Client: The target is the Ch-type lysozyme domain of Dictyostelium discoideum probable GH family 25 lysozyme 3: GNGIDISSGTNPSSSDLACLAKQNSKIIVQTWSGGYGFNSNVPSIVQAAKSAGLSVDLYAFLCSQCSGITDPAEAIKTLVSKLNGVKYGTLWIDVEQCNGCWSSTLSSNAQYVQTAVQTASQLGVNVGVYSSEGEWPQTVGSLTSLSSFPLWYAHYDNNPSFSDQGYNFGGWSKAVMKQYQGTTTQCGVSVDLNWFPGSGSSTTSSSATSS

The starting design, our first baseline, is a 77-residue minibinder: MTPDELEAAAREGRLHPAVRLERRVVDGRERLVYAFDASVPAPAGLAPSEPRAITSDPELDTFVRKLRKMGLLRDAR

Modelled complex:
């Protein structure tokens, strides 16, 4: 299946979302910007996306070194409270470096991410992790304790498949979604491109047994 | 996004003013150079930085994607 994701700086109209739904079955919308907080456009984007026939996930870009809410449990509780009444699938915790976002102490960053994910899970949220083979060790080091949560990984090889096996980090041995292309334009909207199994795939076993 | 488009975003008020842009000659080539300006209040704990040149299209794409995720860059739409 095909999916697109958008940042908090992107606010597609209902007609944009209807156009995007022609090529995609899922949208992932940034709901939290580190330091800025909640994306106030999320409730209307989610409603319009669902009306267009898209399934909707969200992602949160957290920042352990930003001003404002620095405690990871408090940040997640605040976010989930602001999402009250919004119908979404998975909330993805975005784990990647940016200028000034994380401490230089990898173990402190790992504890931050563990607490954020576990808090979301305890609140009953379907929570997963977004990262990459390059970004994960630079941010949280050798953390492996989150490998039971779903993984959405980035590897910009323009290949909409898991054949790269770019998900072998952090203790993960499988992924549920791949971000395979960075920023492009669809329907006049800045999007990243994603792929996930379950559309058009067949197994060799099915071919062997159905003859 | 091109360097010209990022500069246009700045002129149109879609780039947070803590992100400073200029053109400089670096290694005999005109490059887009950026820095984070601590004298401009930002909502994130944005660390000030020395000027840094963007030297490739992939580096610019990464920089722009990070700016969008940090809430420092908005699209025109």
């Amino acid at each position: 299946g095909n999916g697109i994701d958008i940042s908090s700086g992107t606010n597609p109209s209902s007609s944009d979302l209807a156009c995007l739904a022609k090529q995609n079955s899922k949208i992932i919308v940034q709901t939290w910007s580190g330091g800025y907080g909640f994306n106030s456009n999320v409730p209307s984007i989610v409603q319009a996306a669902k009306s267009a026939g898209l399934s909707v996930d969200l992602y949160a870009f957290l920042c352990s070194q930003c001003s404002g809410i620095t405690d990871p449990a408090e940040a997640i509780k605040t976010l989930v409270s602001k999402l009250n009444g919004v119908k979404y699938g998975t909330l993805w915790i975005d784990v990647e470096q940016c200028n000034g976002c994380w401490s230089s102490t990898l173990s402190s960053n790992a504890q931050y991410v563990q607490t954020a994910v576990q808090t979301a899970s305890q609140l009953g949220v379907n929570v997963g992790v977004y990262s990459s083979e390059g970004e994960w060790p630079q941010t949280v080091g050798s953390l492996t304790s989150l490998s039971s949560f779903p993984l959405w990984y980035a590897h910009y090889d323009n290949n909409p498949s898991f054949s790269d096996q770019g998900y072998n980090f952090g203790g993960w041995s499988k992924a549920v979604m791949k971000q395979y292309q960075g920023t492009t334009t669809q329907c006049g909207v800045s999007v990243d491109l994603n792929w996930f199994p379950g559309s058009g795939s067949s197994t060799t076993s099915s071919s062997a047994t159905s003859s | 996004m091109t360097p010209d488009e990022l500069e246009a975003a700045a002129r149109e008020g879609r780039l947070h003013p803590a992100v400073r842009l200029e053109r400089r000659v670096v290694d005999g080539r005109e490059r887009l150079v950026y820095a984070f300006d601590a004298s401009v209040p930002a909502p994130a704990g944005l660390a000030p930085s020395e000027p840094r040149a963007i030297t490739s299209d992939p580096e610019l794409d990464t920089f722009v994607r990070k700016l969008r995720k940090m809430g420092l860059l908005r699209d025109a739409r």

What is the site like?

Consultant: The binder's second helix faces the target's acidic D94, E96 and E135 and aromatic Y59, F61 and Y156. Binder loops reach target G9, Y36 and N99. Every structure and outcome here is computed, without experimental confirmation.

Client: Binder R65 hydrogen-bonds to target Y156, and binder K69 forms salt bridges with target D94 and E96. Is R65W+K69R predicted to bind better, worse or equivalently?

Consultant: Far worse, with no reliable placement on the target. The bulkier side chains may fit poorly, but neither can be blamed alone.

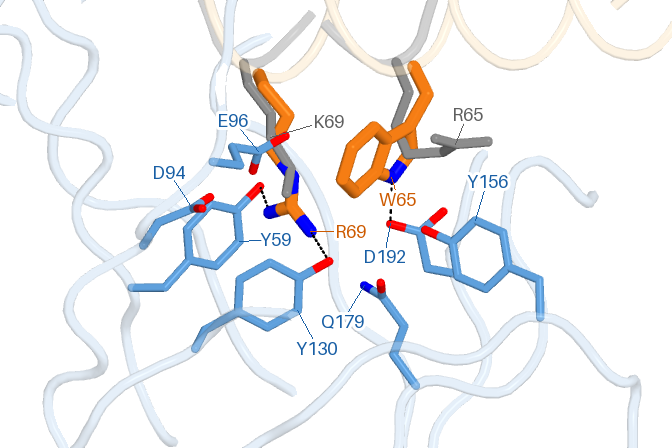
R65W+K69R near target D94, E96 and Y156, with old side chains gray, new ones orange and target residues blue. These views use one predicted model apiece and draw its polar contacts as dashes; the discussion ignores those that don't recur across predictions.

Client: Binder G45 grazes target Q65, and binder R68 grazes target S190. Summarise the predicted consequence of G45T+R68K.

Consultant: Essentially unaltered binding is expected, so the baseline stays. Both light contacts become hydrogen bonds, perhaps offset by contacts lost elsewhere with target N99 and Y36.

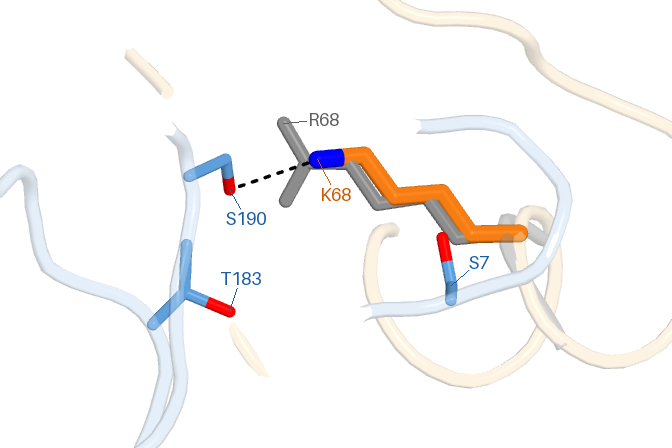
R68K near target S7, T183 and S190.

Client: Binder H16 only brushes target Y36. Is modelled binding diminished in H16S+R68L?

Consultant: Yes, diminished. The serine finds no lasting partner and the leucine only skims the target. A hydrophobic side chain may suit that serine-rich patch poorly, though the contacts explain little.

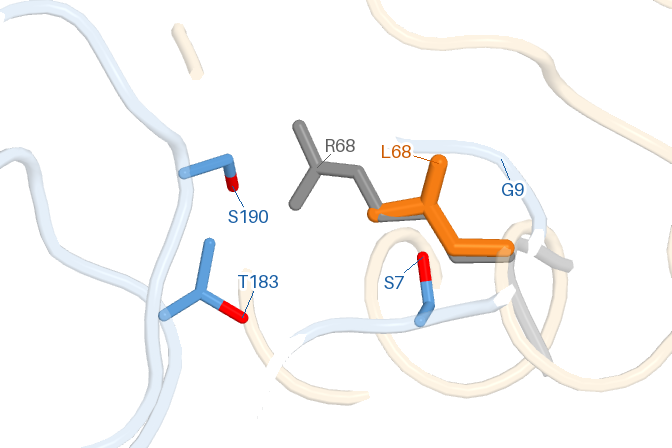
R68L near target S7, G9 and S190.

Client: Besides its salt bridges, binder K69 lies against target Y59 and F61. Evaluate G45S+K69T: better, worse or equivalent?

Consultant: A worse binder, by prediction. The serine gains a backbone bond to target G100 and the threonine bonds to target Y59, but both salt bridges vanish. A short, neutral side chain probably cannot replace lysine's reach and charge.

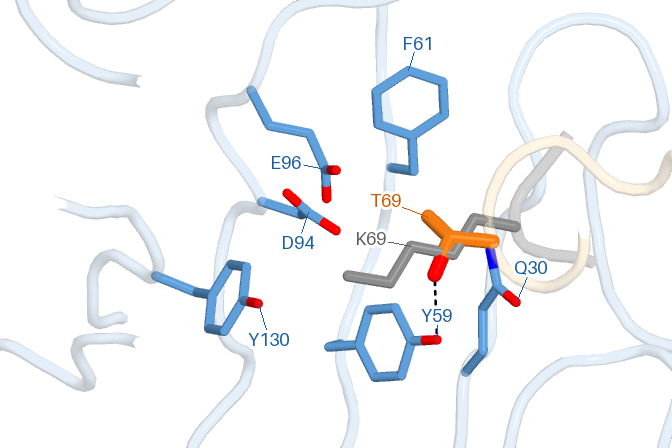
K69T near target Y59, D94 and E96.

Client: Binder K66 pairs with target E96 and E135, while its neighbour R65 rests on target Y156. What follows from R65H+K66D?

Consultant: Greatly reduced predicted binding, with no dependable pose. Aspartate would plausibly be repelled by those glutamates, although the histidine may contribute.

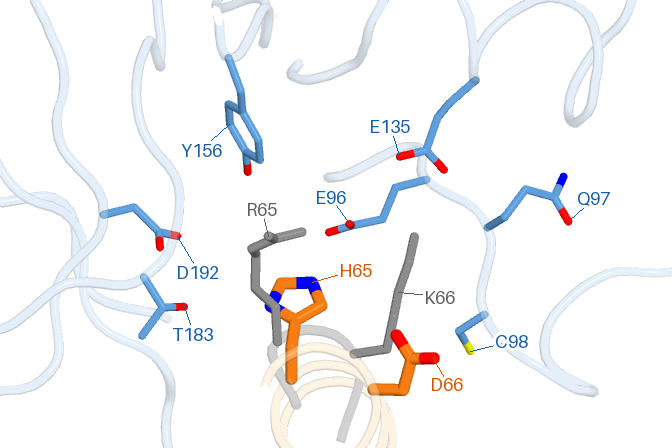
R65H+K66D near target E96, E135 and Y156.

Client: Binder A44 sits against target C66. Does A44S+R65L diminish expected binding?

Consultant: Yes, severely, and the binder's position becomes uncertain. Leucine cannot reproduce arginine's charge or its hydrogen bond to target Y156, which may matter, but the serine's share is unknown.

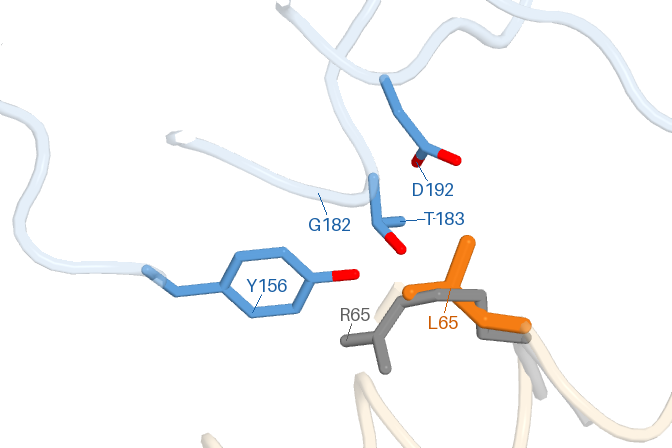
R65L near target Y156 and D192.

Client: Binder K66 also bonds to the backbone of target Q97, and binder R68 lies near target S7. Is K66Q+R68E better, worse or equivalent?

Consultant: A far worse binder in the model. Glutamine meets target C98 and N99, leaving the salt bridges behind, while glutamate makes only glancing contact. Stripping positive charge from this helix probably suits the acidic site badly.

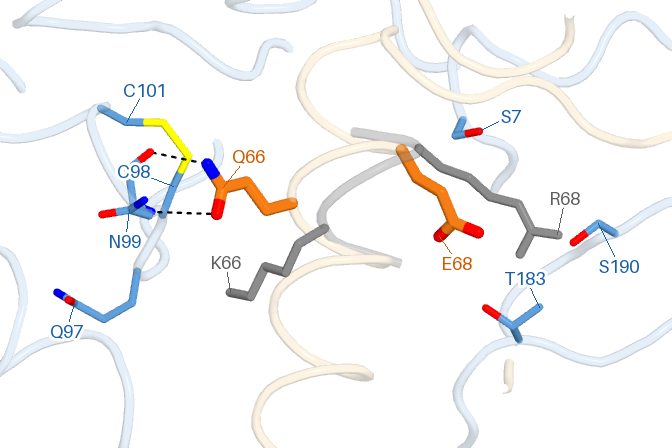
K66Q+R68E near target S7, C98 and N99.

Client: Binder D75 hydrogen-bonds to target G9 and T10. Summarise the effect of K69S+D75Q.

Consultant: Sharply reduced predicted binding, without a trustworthy pose. Losing the lysine's salt bridges is again a plausible cause, though the loop substitution could add to it.

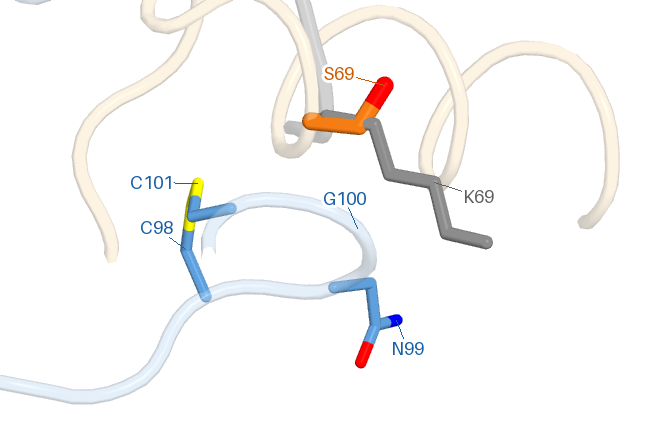
K69S, with the old binder laid onto the new pose, near target C98, N99 and C101.

Client: Binder P43 leans on target Y36, and binder M70 on target F61 and C98. Is computed binding diminished in P43I+M70F?

Consultant: Yes, greatly. Both new residues keep those partners, yet binder F36 and A47 lose target N99, and binder K69 loses target F61. A stiff ring replacing flexible methionine, or a loop freed from proline, may shift the fit.

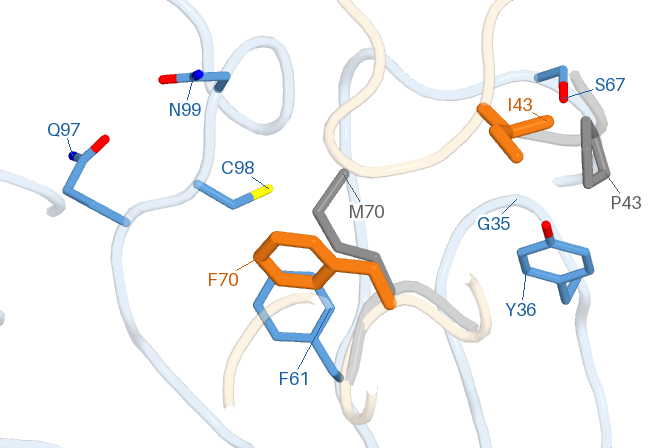
P43I+M70F near target Y36, F61 and C98.

Client: Binder F36 rests against target N99, and binder R77 just reaches target N11. Evaluate F36S+R77H.

Consultant: A far worse binder, as modelled. Serine hydrogen-bonds to target N99, and histidine has no persistent contact. A small polar group may be a poor exchange for aromatic packing.

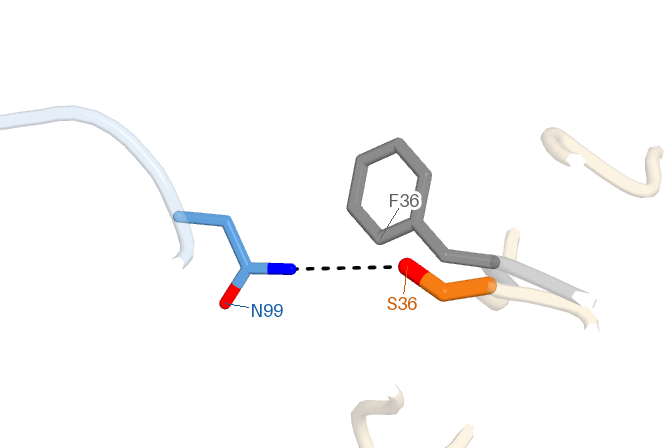
F36S beside target N99.

Client: Binder A47 bonds through its backbone to target N99, while binder T55 has no regular partner. What is the consequence of A47T+T55R?

Consultant: Enhanced predicted binding, and this variant becomes the baseline. Threonine keeps the backbone bond, arginine stays clear of the target, and binder P43 gains packing against target G35. A branched residue may steady the loop, but the contacts do not settle the cause.

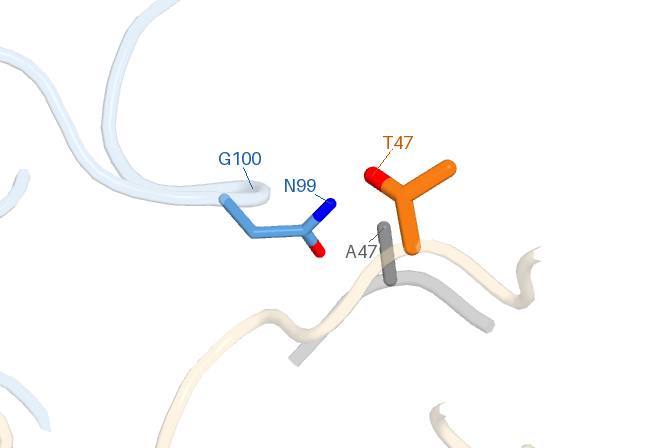
A47T near target N99 and G100.

Client: Neither A42 nor E59 of the binder consistently meets the target. Is predicted binding diminished in A42D+E59Q?

Consultant: Yes, slightly. Aspartate grazes target S67, glutamine remains out of contact, and binder T47 loses its bond to target N99, perhaps through a small loop shift.

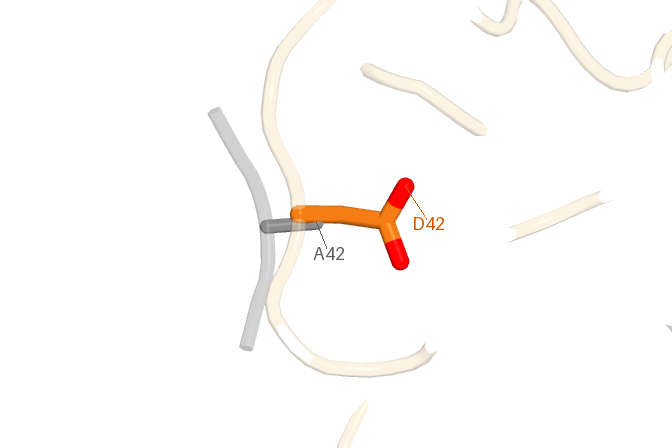
A42D, with no target residue close enough to draw.

Client: In this baseline, binder R65 and K69 both pair with target E96. Is R65H+K69R better, worse or equivalent?

Consultant: A slightly worse binder, by prediction. Histidine hydrogen-bonds to target E96, and arginine keeps the lysine's salt bridges while adding target D5 and D192. Binder M70 loses target F61, however. That loss and the missing salt bridge at position 65 may outweigh the gains.

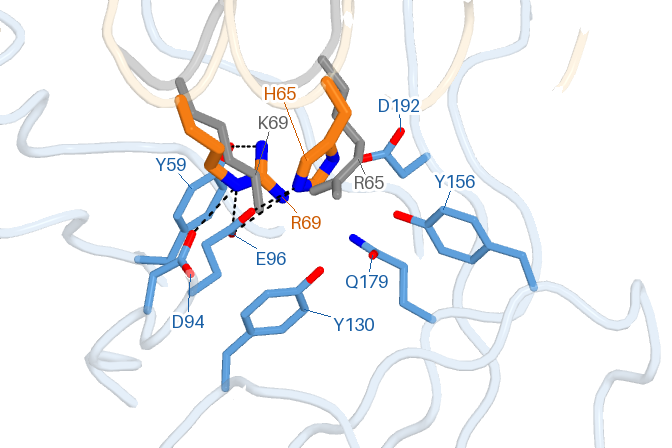
R65H+K69R near target D94, E96 and D192.

Client: Binder L46 lightly touches target N99, and binder A42 still lacks a partner. Summarise A42D+L46V.

Consultant: Enhanced binding is predicted, making this the baseline. Aspartate merely brushes target S67, and valine target N99, so contacts offer little explanation. A42D also appeared in a slightly worse variant, which hints at valine shaping the loop without isolating it.

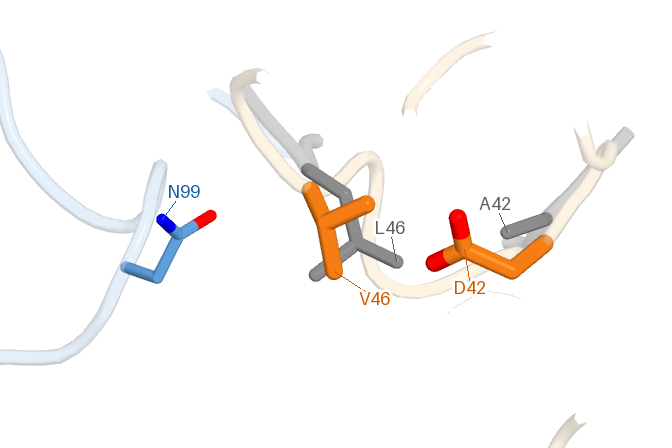
A42D+L46V with target N99.

Client: H16R+K66N replaces the histidine near target Y36 and the lysine bridging target E96 and E135. Is expected binding diminished?

Consultant: Yes, heavily. Arginine bonds to target Y36, but binder P43 loses its packing there, and asparagine settles against target C98 without salt bridges. As with the other K66 substitutions, lost positive charge is a likely factor.

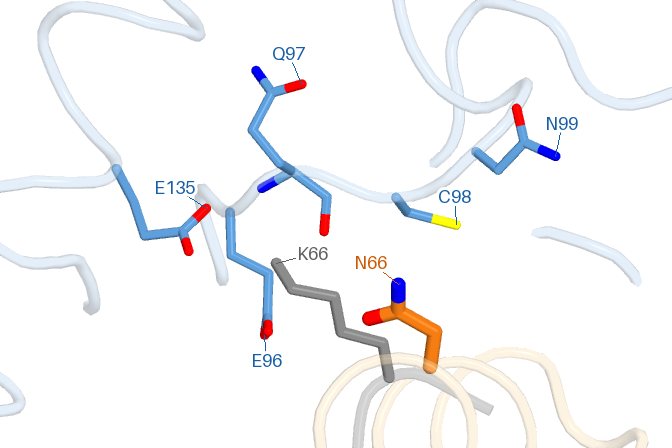
K66N near target E96, C98 and E135.

Client: Binder A44 now skims target G35 and C66, and binder V46 skims target N99. Evaluate A44Q+V46T.

Consultant: About equivalent in predicted binding, so the baseline holds. Glutamine bonds to the backbone of target G35 and lies against target C66, while threonine's contact stays faint. The new bond may only repay the cost of displacing water.

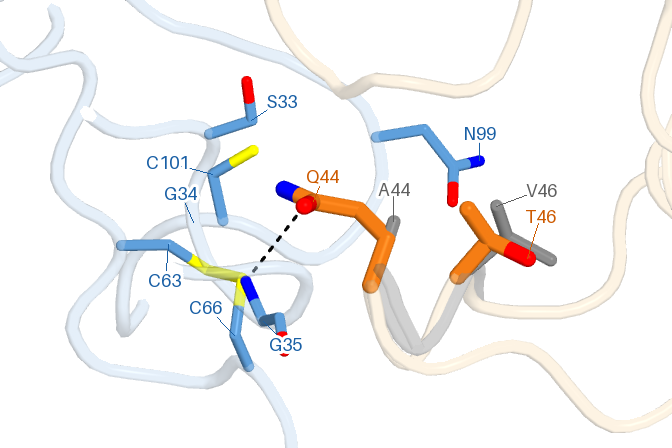
A44Q+V46T near target G35, C66 and N99.

Client: Binder E7, in the first helix, and R52, in a loop, have no stable target contact. What does E7L+R52V do?

Consultant: It slightly enhances predicted binding and becomes the baseline. Neither new residue engages the target, so any benefit is presumably indirect.

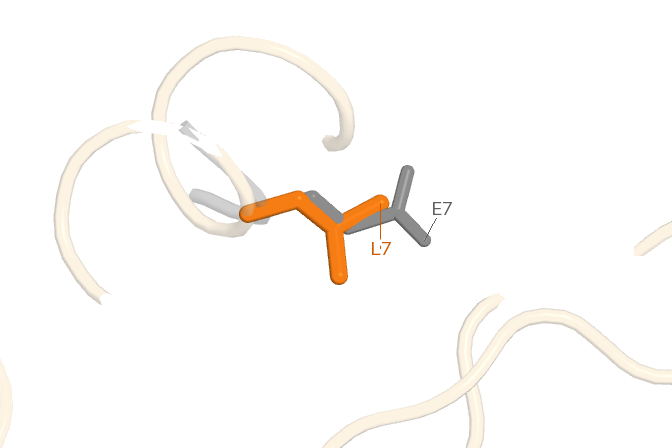
E7L, with no target residue close enough to draw.

Client: Which design is best overall?

Consultant: E7L+A42D+L46V+A47T+R52V+T55R, predicted to bind far better than the start, with a confidently modelled interface: MTPDELLAAAREGRLHPAVRLERRVVDGRERLVYAFDASVPDPAGVTPSEPVAIRSDPELDTFVRKLRKMGLLRDAR

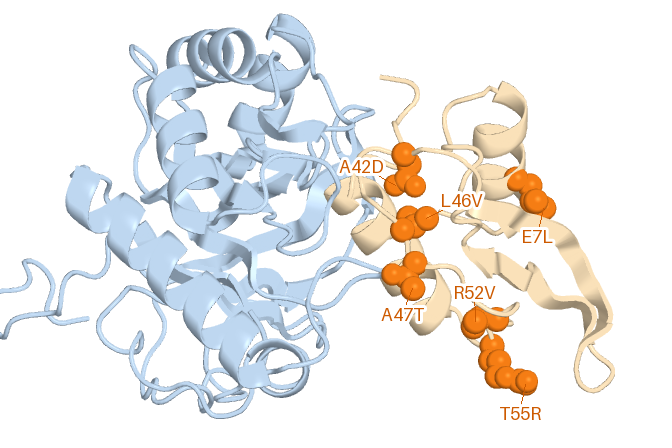
The final complex, with the target pale blue, the binder pale orange and substituted side chains as orange spheres.

Client: What does this target want from a binder?

Consultant: The predictions favor long, positive side chains on the second helix. Binder R65 meets target E96 and Y156, binder K66 pairs with target E96 and E135, and binder K69 reaches past aromatic rings to target D94 and E96.

Around them, they favor keeping the binder's flexible M70 against target F61 and C98, its aromatic F36 against target N99, and its P43 against target G35 and Y36. In the tail, binder D75 bonds to target G9 and T10, and binder R77 pairs with target D16.

The gains came with peripheral substitutions, including small branched residues at binder positions 46 and 47, though paired substitutions leave individual credit uncertain. The predictions argue against short, neutral or acidic replacements for the helix lysines, and against trading established packing for extra polar contacts.